The target is a HicA family toxin from a type II toxin-antitoxin system of Planctomycetota.

Target sequence: MKRLSGKDMCRALERKGWRFARIKSSHHIYISPDGLRSVPVPVHGNKTLPIGTQRVFMRQTGLSTADL

Starting nanobody, numbered sequentially along the chain: QVQLVESGGGLVQAGGSLRLSCAASGRTDSLKALGWFRQAPGKEREFVAAIDLLVEKTYYADSVKGRFTISRDNAKNTVYLQMNSLKPEDTAVYYCAADTGLVVTVSTPDKYNYWGQGTQVTVSS

Predicted complex (target, then binder):
Amino acid sequence: MKRLSGKDMCRALERKGWRFARIKSSHHIYISPDGLRSVPVPVHGNKTLPIGTQRVFMRQTGLSTADL
Amino acid sequence: QVQLVESGGGLVQAGGSLRLSCAASGRTDSLKALGWFRQAPGKEREFVAAIDLLVEKTYYADSVKGRFTISRDNAKNTVYLQMNSLKPEDTAVYYCAADTGLVVTVSTPDKYNYWGQGTQVTVSS
Repeated sequence: MKRLSGKDMCRALERKGWRFARIKSSHHIYISPDGLRSVPVPVHGNKTLPIGTQRVFMRQTGLSTADL
Repeated sequence: QVQLVESGGGLVQAGGSLRLSCAASGRTDSLKALGWFRQAPGKEREFVAAIDLLVEKTYYADSVKGRFTISRDNAKNTVYLQMNSLKPEDTAVYYCAADTGLVVTVSTPDKYNYWGQGTQVTVSS
């Protein structure tokens, strides 16, 4: 599976219509297109996300490997 | 590792008001959302109101908008539901719920990790 940084995750979410809301403690908070879900993406330069965190983000936001 | 205790339920006449409280304890620093759900006999548990703590936004079911207000006292780790203009159809057990997951989904009960025991609200005509 392609490994993503927090910045890469943010870009993937934006391509799927999620909107940037705010930054809180190094987390970039995104809101779903329908406004009913939110996700805090940890951003630390180009450091890749832990694989478990990336898997949970993808499952819960609806991102697939094709979206990476 | 989050405990939730509801209070404030009771019997009230239609048109009346009640204020529900939910005290959270334990690892409250992990909370991402706090919400109220209700369940009437023979019905599925339904969303009432929630606060998304990541974006600091409140959400309401259409059936309660303008009548119910959710609020939070951060100093006491307590969330409130002010219920005004109560109707018999508001009769239900009201549950406080907490979401500590990675992605917050405010209106879906399956996404909440912790639940209180519930408090009965009965609205008579």

All structures and binding outcomes here are computed rather than measured, so they may be mistaken.

What happens when the binder takes Asp52 to Thr, Tyr59 to Phe and Leu102 to Ser? Asp52 hydrogen-bonds to target Ser38, Tyr59 bonds to the backbone of target Gly35 and touches Leu36, and Leu102 rests against target Val56 and Phe57.

The result is a large predicted loss, so the starting design remains the baseline, the best design so far. The variant cannot be placed reliably. Losing the aspartate's charge, the tyrosine's hydroxyl or the leucine's hydrophobic bulk could each contribute.

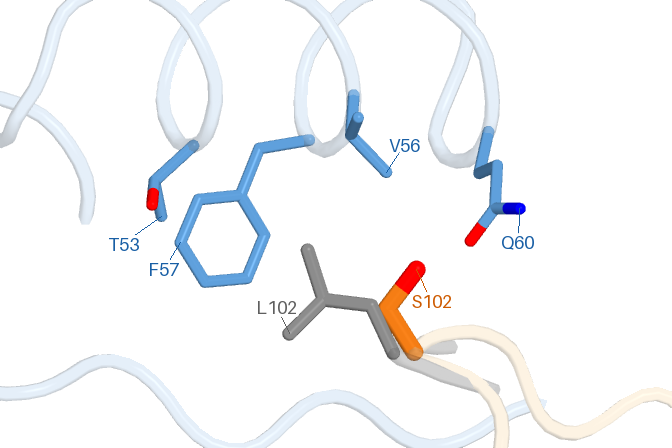
Leu102 to Ser is overlaid on the earlier pose, with the old side chain gray, the new one orange, and target Thr53, Val56, Phe57 and Gln60 blue. Each close-up shows one of several predicted models, with close polar atoms joined by dashes; the description keeps to bonds found in a majority of the models.

How does the binder fare with Leu54 to Val and Val104 to Ala? Leu54 lies against target Ile29, Ser38 and Pro40 and makes a backbone hydrogen bond to Arg22, while Val104 pairs backbone to backbone with target Ser38.

This variant is expected to be a weaker binder. Its position is uncertain, but both side chains shrink and may fill the interface less well.

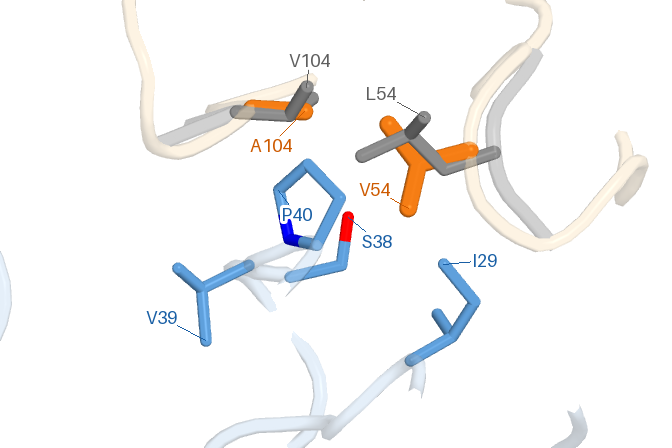
Leu54 to Val and Val104 to Ala appear with target Ile29, Ser38, Val39 and Pro40.

What follows from Asp52 to Leu, Leu102 to Phe and Val103 to Met? Asp52 bonds to target Ser38, Leu102 touches target Val56 and Phe57, and Val103 touches target Val39 and Gln60.

The calculation strongly disfavors the combination and settles on no clear pose. Leucine cannot make the aspartate's side-chain hydrogen bond, and the larger CDR3 residues may crowd the target.

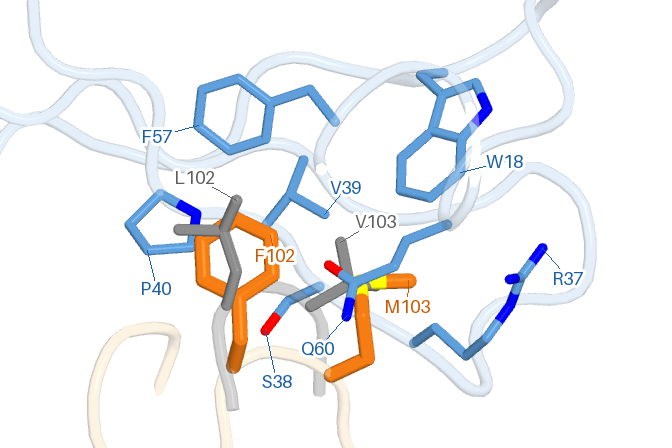
Leu102 to Phe and Val103 to Met are shown near target Val39, Phe57 and Gln60.

What about Leu54 to Arg with Tyr59 to Phe? Both are in CDR2, where Leu54 meets target Arg22, Ile29, Ser38 and Pro40, and Tyr59 meets target Gly35 and Leu36.

These edits are predicted to impair binding severely. No dependable contacts emerge, though a positive charge may sit poorly on the largely nonpolar patch, and phenylalanine lacks the hydroxyl for bonding to target Gly35.

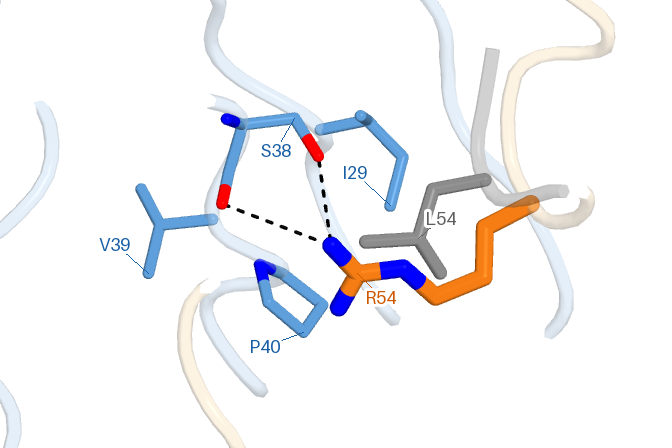
Leu54 to Arg is drawn with target Ile29, Ser38, Val39 and Pro40.

How do Leu53 to Ala, Leu54 to Ile and Leu102 to Val compare with the baseline? Leu53 grazes target Lys24, Leu54 covers the patch around target Ile29 and Pro40, and Leu102 meets target Val56 and Phe57.

This step brings a predicted loss and an uncertain pose. All the replacements are nonpolar, which suggests that size and branching matter as well as hydrophobicity.

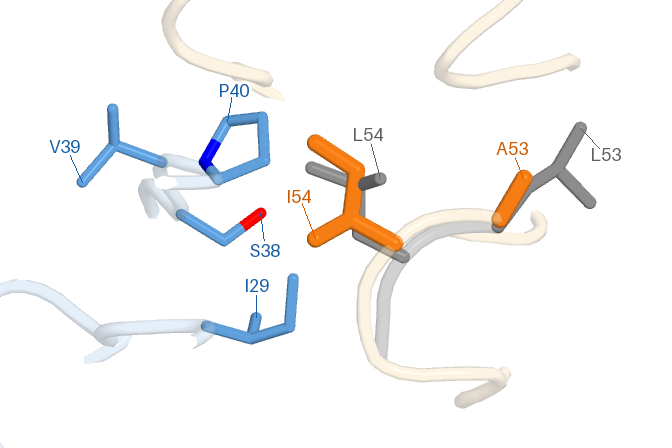
Leu54 to Ile and Leu53 to Ala appear with target Ile29, Ser38, Val39 and Pro40.

What comes of Leu31 to Ile in CDR1 and Ser107 to Asp in CDR3? Neither original residue keeps a consistent contact with the target.

The predicted gain is large, and both edits enter the baseline. Ile31 still makes no lasting contact, Asp107 just brushes target Leu36, and binder Val106 now rests on that leucine. CDR3 may be better seated, but these modest changes do not fully explain the gain or show which edit causes it.

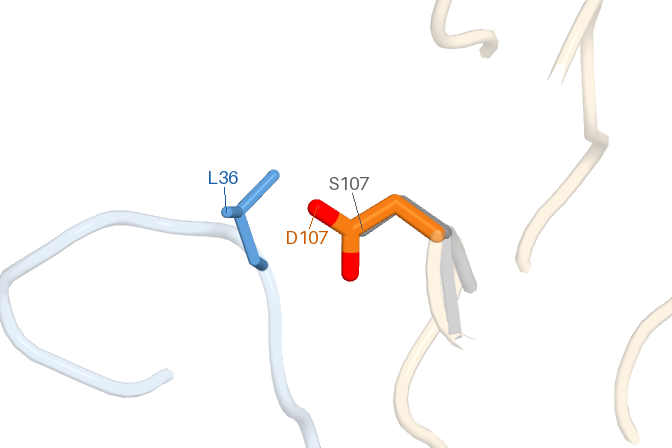
Ser107 to Asp is shown beside target Leu36.

What is the effect of Glu56 to Asp, Lys57 to Arg and Asp107 to Lys? Glu56 forms a salt bridge with target Arg22, its CDR2 neighbor Lys57 has no regular partner, and Asp107 skims target Leu36.

The modelled interface improves, and all three edits are carried forward. Asp56 keeps the salt bridge, Lys107 lies against target Leu36, and Arg57 touches target Ile31 while approaching the like-charged Arg19. The added packing may outweigh that repulsion, though no edit can be credited alone.

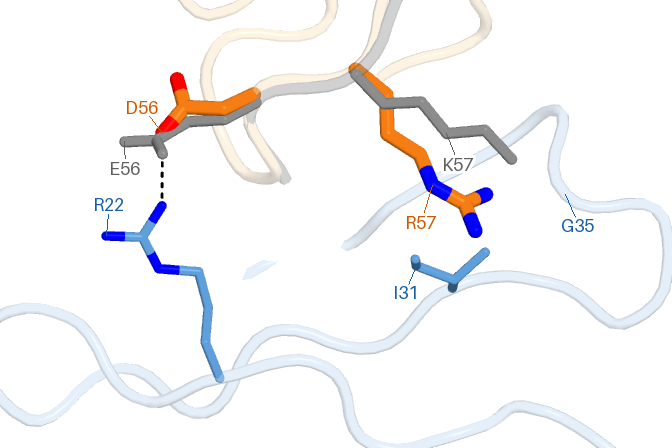
Lys57 to Arg and Glu56 to Asp appear with target Arg22, Ile31 and Gly35.

How does CDR2 respond to Leu54 to Phe, Val55 to Trp and Asp56 to Trp? Leu54 sits on target Ile29, Ser38 and Pro40, Val55 touches target Ile31, and Asp56 pairs with target Arg22.

The variant is expected to be a much weaker binder, and its placement is unresolved. Three adjacent aromatic residues may be too bulky here, and the charge needed for the salt bridge is gone.

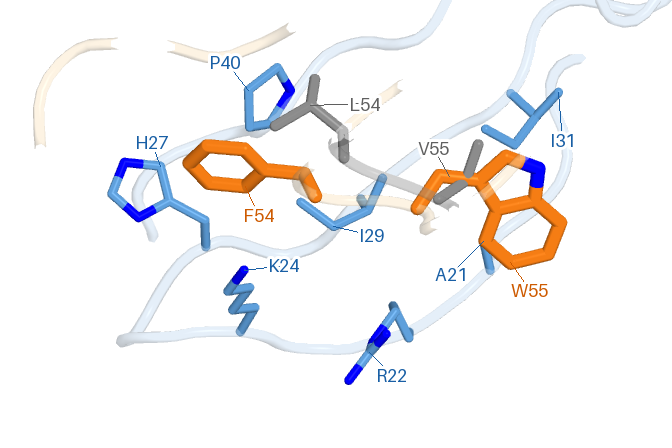
Leu54 to Phe and Val55 to Trp are drawn near target Arg22, Ile29, Ile31 and Pro40.

What does Asn113 to Asp do on its own? This CDR3 asparagine has no persistent contact with the target.

Predicted binding is essentially unchanged, and the baseline stays. Asp113 finds no partner either, so its charge is probably too remote to matter.

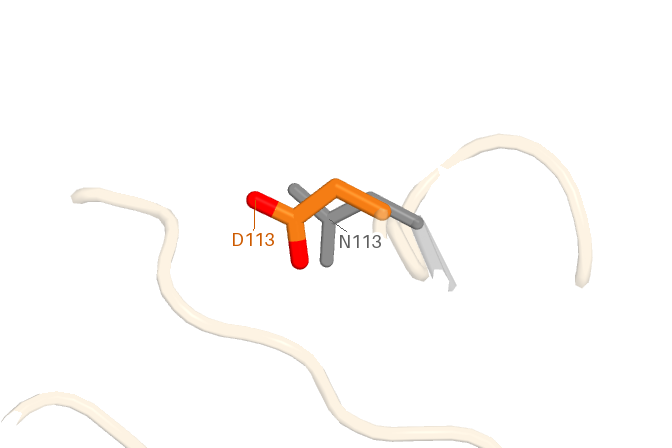
Asn113 to Asp is shown with no target residue near enough to draw.

And what of Val106 to Ile? This CDR3 valine both touches target Leu36 and shares a backbone hydrogen bond with it.

The edit is predicted to improve binding and joins the baseline. Ile106 keeps both interactions, and its extra carbon probably fits more snugly against the hydrophobic leucine.

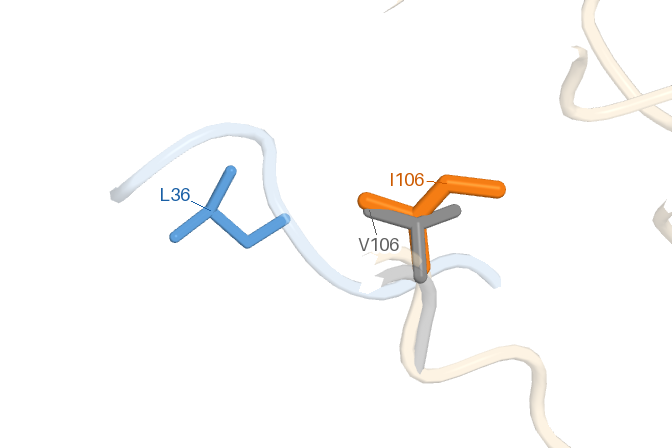
Val106 to Ile appears beside target Leu36.

Where do Leu54 to Ile and Leu102 to Phe leave the design? Leu54 bonds to target Arg22 and touches Ile29, Ser38 and Pro40, while Leu102 contacts target Val56 and Phe57.

The modelled interface deteriorates sharply. Phe102 keeps the same partners, but Ile54 no longer engages target Arg22 or Ser38, and binder Ile106 loses its packing against target Leu36. The altered shapes may shift how both loops sit.

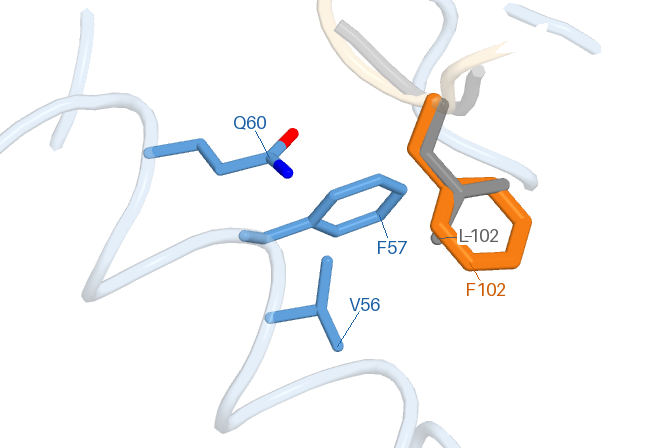
Leu102 to Phe is shown with target Val56, Phe57 and Gln60.

What results from Leu54 to Val, Val103 to Glu and Thr105 to Asn? Leu54 covers the patch around target Ile29, Val103 now touches target Val39, Phe57 and Gln60, and Thr105 leans on target Arg37.

There is a large predicted loss, with no trustworthy pose. Glutamate in a mostly hydrophobic site is a plausible cause, as is the shorter side chain at binder position 54.

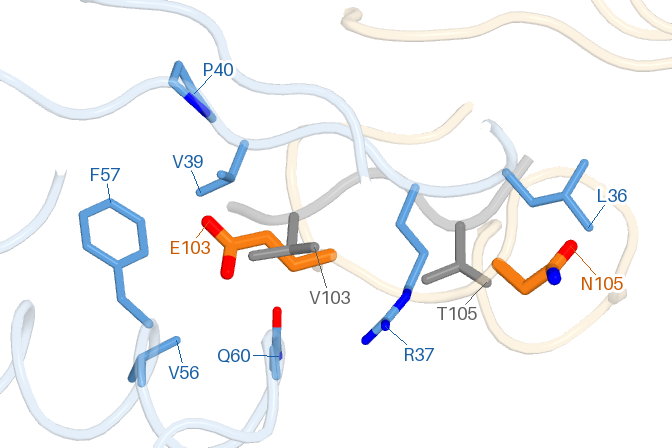
Val103 to Glu and Thr105 to Asn are overlaid on the earlier pose near target Arg37, Val39, Phe57 and Gln60.

How does the design fare with Leu54 to Val, Arg57 to Met and Val103 to Asn? Leu54 and Val103 have the partners just described, and Arg57 lies near the positive charge of target Arg19.

This set is heavily disfavored by the calculation, which cannot position it reliably. Any relief of charge repulsion seems to be outweighed, perhaps by poorer hydrophobic packing at binder positions 54 and 103.

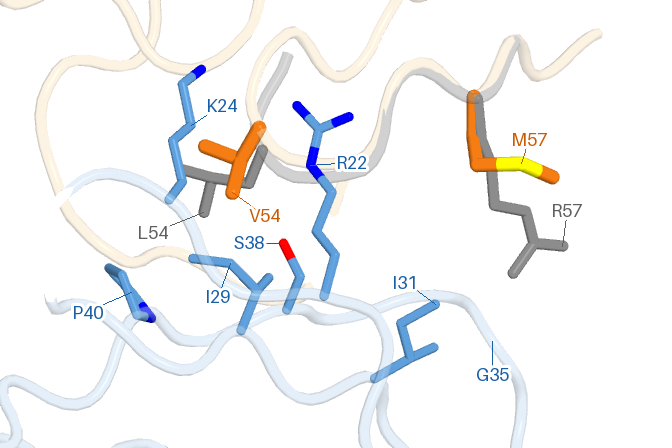
Leu54 to Val and Arg57 to Met are overlaid on the earlier pose near target Arg22, Ile29, Ile31 and Pro40.

What happens with Val55 to Ile alone? This CDR2 valine rests against target Ile31.

The prediction stays about level, and the edit is not kept. Ile55 touches the same residue, apparently gaining little from the extra carbon.

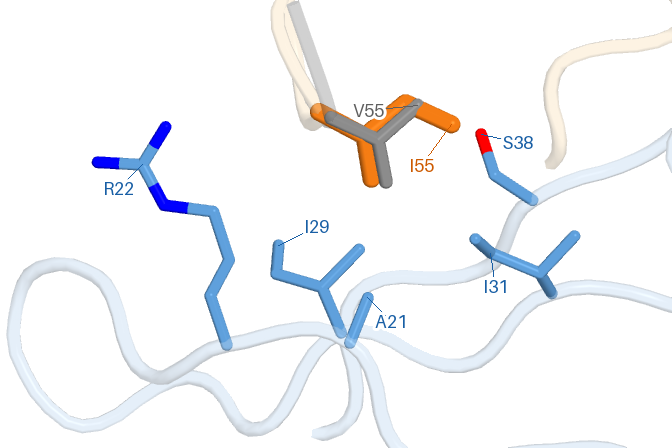
Val55 to Ile is drawn near target Arg22, Ile29 and Ile31.

What do Asp56 to Gly and Val104 to Thr do together? Asp56 makes the salt bridge to target Arg22, and Val104 pairs with the backbone of target Ser38.

They are predicted to impair binding greatly. Thr104 keeps the pairing and adds hydrogen bonds to target Ser38, and binder Val55 reaches target Ile29. However, Gly56 makes no stable contact, and binder Leu54 slips off target Ser38. The lost salt bridge may outweigh the new bonds, although the threonine could carry its own cost.

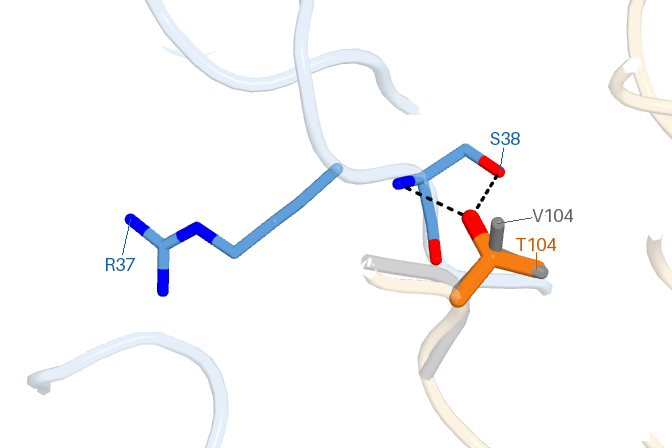
Val104 to Thr appears with target Arg37 and Ser38.

What if Val55 to Ile and Asn113 to Asp are combined? Val55 touches target Ile31, while Asn113 has no steady partner.

The calculation shows no clear preference, so the baseline stands. Ile55 now meets target Ile29 as well as Ile31, Asp113 remains unengaged, and binder Leu54 loses touch with target Ser38. The packing changes may offset each other.

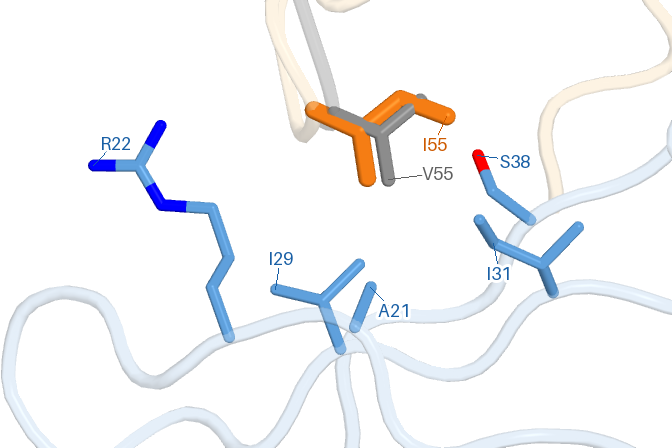
Val55 to Ile is shown near target Ile29, Ile31 and Ser38.

How does the binder respond to Asp52 to Asn? This CDR2 aspartate hydrogen-bonds to target Ser38.

The step produces a large predicted loss. Asn52 still bonds to Ser38 and binder Lys32 gains contact with target Pro40, but binder Leu54 and Ile106 lose their packing on target Ser38 and Leu36, respectively. A hydrogen bond alone thus seems insufficient. The negative charge may suit this arginine-rich face or help hold the loops in place.

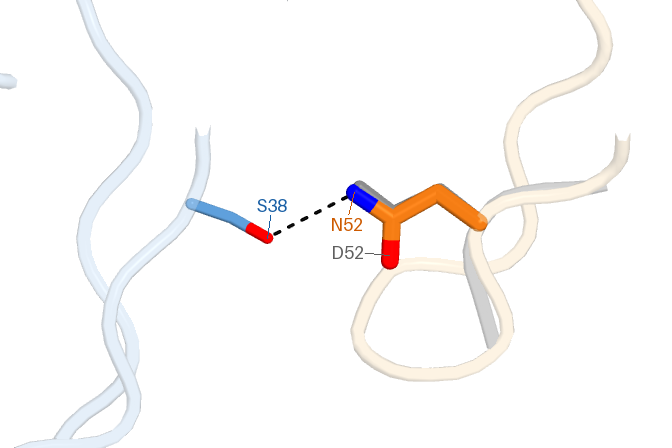
Asp52 to Asn is drawn beside target Ser38.

What is the effect of Val103 to Ile? This CDR3 valine nestles against target Val39, Phe57 and Gln60.

The variant is expected to bind about as well as the baseline, which keeps its valine. Ile103 meets the same target residues, so the site seems to accept a slightly larger branched hydrophobic side chain without rewarding it.

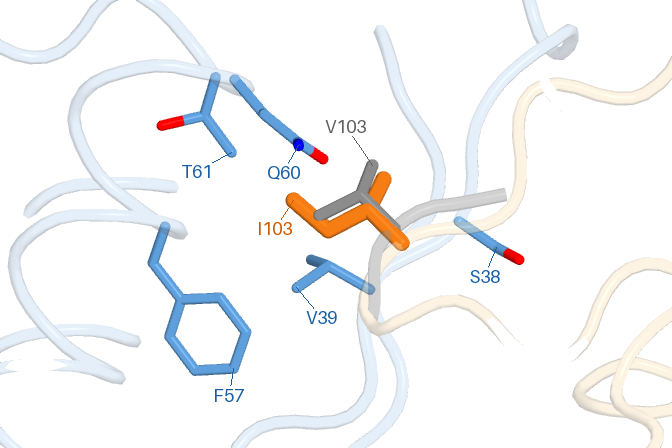
Val103 to Ile appears with target Val39, Phe57 and Gln60.

What comes of Asp52 to Gly with Tyr59 to Phe? Asp52 bonds to target Ser38, and Tyr59 bonds to the backbone of target Gly35 while touching Leu36.

The modelled interface deteriorates markedly. Phe59 still touches target Leu36, but both hydrogen bonds vanish, as does the packing of binder Ile106 on that leucine. The missing polar groups probably help anchor CDR2, though their shares cannot be separated.

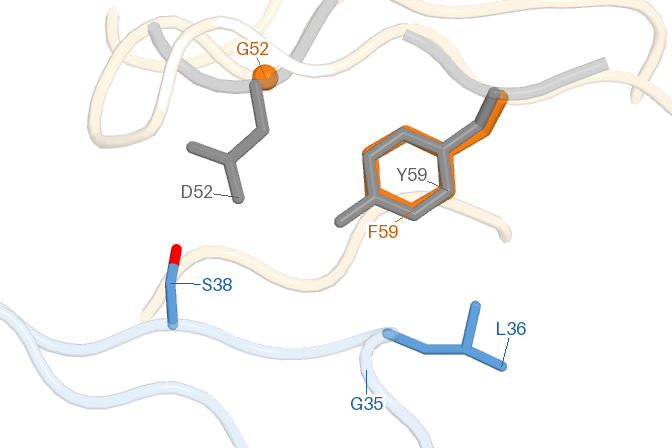
Tyr59 to Phe and Asp52 to Gly are shown with target Gly35, Leu36 and Ser38.

The best design overall is the baseline reached with Val106 to Ile. Relative to the start, it also carries Leu31 to Ile, Glu56 to Asp, Lys57 to Arg and Ser107 to Lys. It is expected to be a much stronger binder than the starting nanobody, and its interface is predicted with confidence.

Final sequence: QVQLVESGGGLVQAGGSLRLSCAASGRTDSIKALGWFRQAPGKEREFVAAIDLLVDRTYYADSVKGRFTISRDNAKNTVYLQMNSLKPEDTAVYYCAADTGLVVTIKTPDKYNYWGQGTQVTVSS

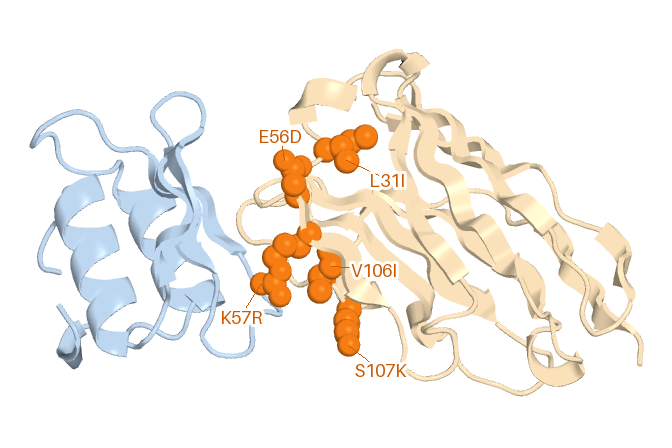
The whole final complex is shown with the target pale blue, the binder pale orange, and the side chains that differ from the start as orange spheres.

Against this target, the predictions favor a CDR3 that pairs its backbone with target Ser38 and Leu36 through binder positions 104 and 106, supported by well-fitted aliphatic side chains. That means leucine at 102 against target Val56 and Phe57, valine or isoleucine at 103 beside target Val39, and isoleucine over valine at 106 on target Leu36. Binder Ile31, Arg57 and Lys107 belong to favored combinations, but their individual worth is unknown.

In CDR2, the predictions favor aspartate at 52 facing target Ser38, where even asparagine is a poor substitute. They also point to leucine at 54 on target Ile29 and Pro40, valine or isoleucine at 55 on target Ile31, an acidic residue at 56 for target Arg22, and tyrosine at 59 for the backbone of target Gly35. The evidence for binder positions 54, 56, 59 and 102 comes only from combined edits. The calculations argue against removing the negative charge at 52 or 56, dropping the hydroxyl at 59, replacing the leucine at 54 or 102, putting a polar residue at 103, or crowding CDR2 with aromatic rings.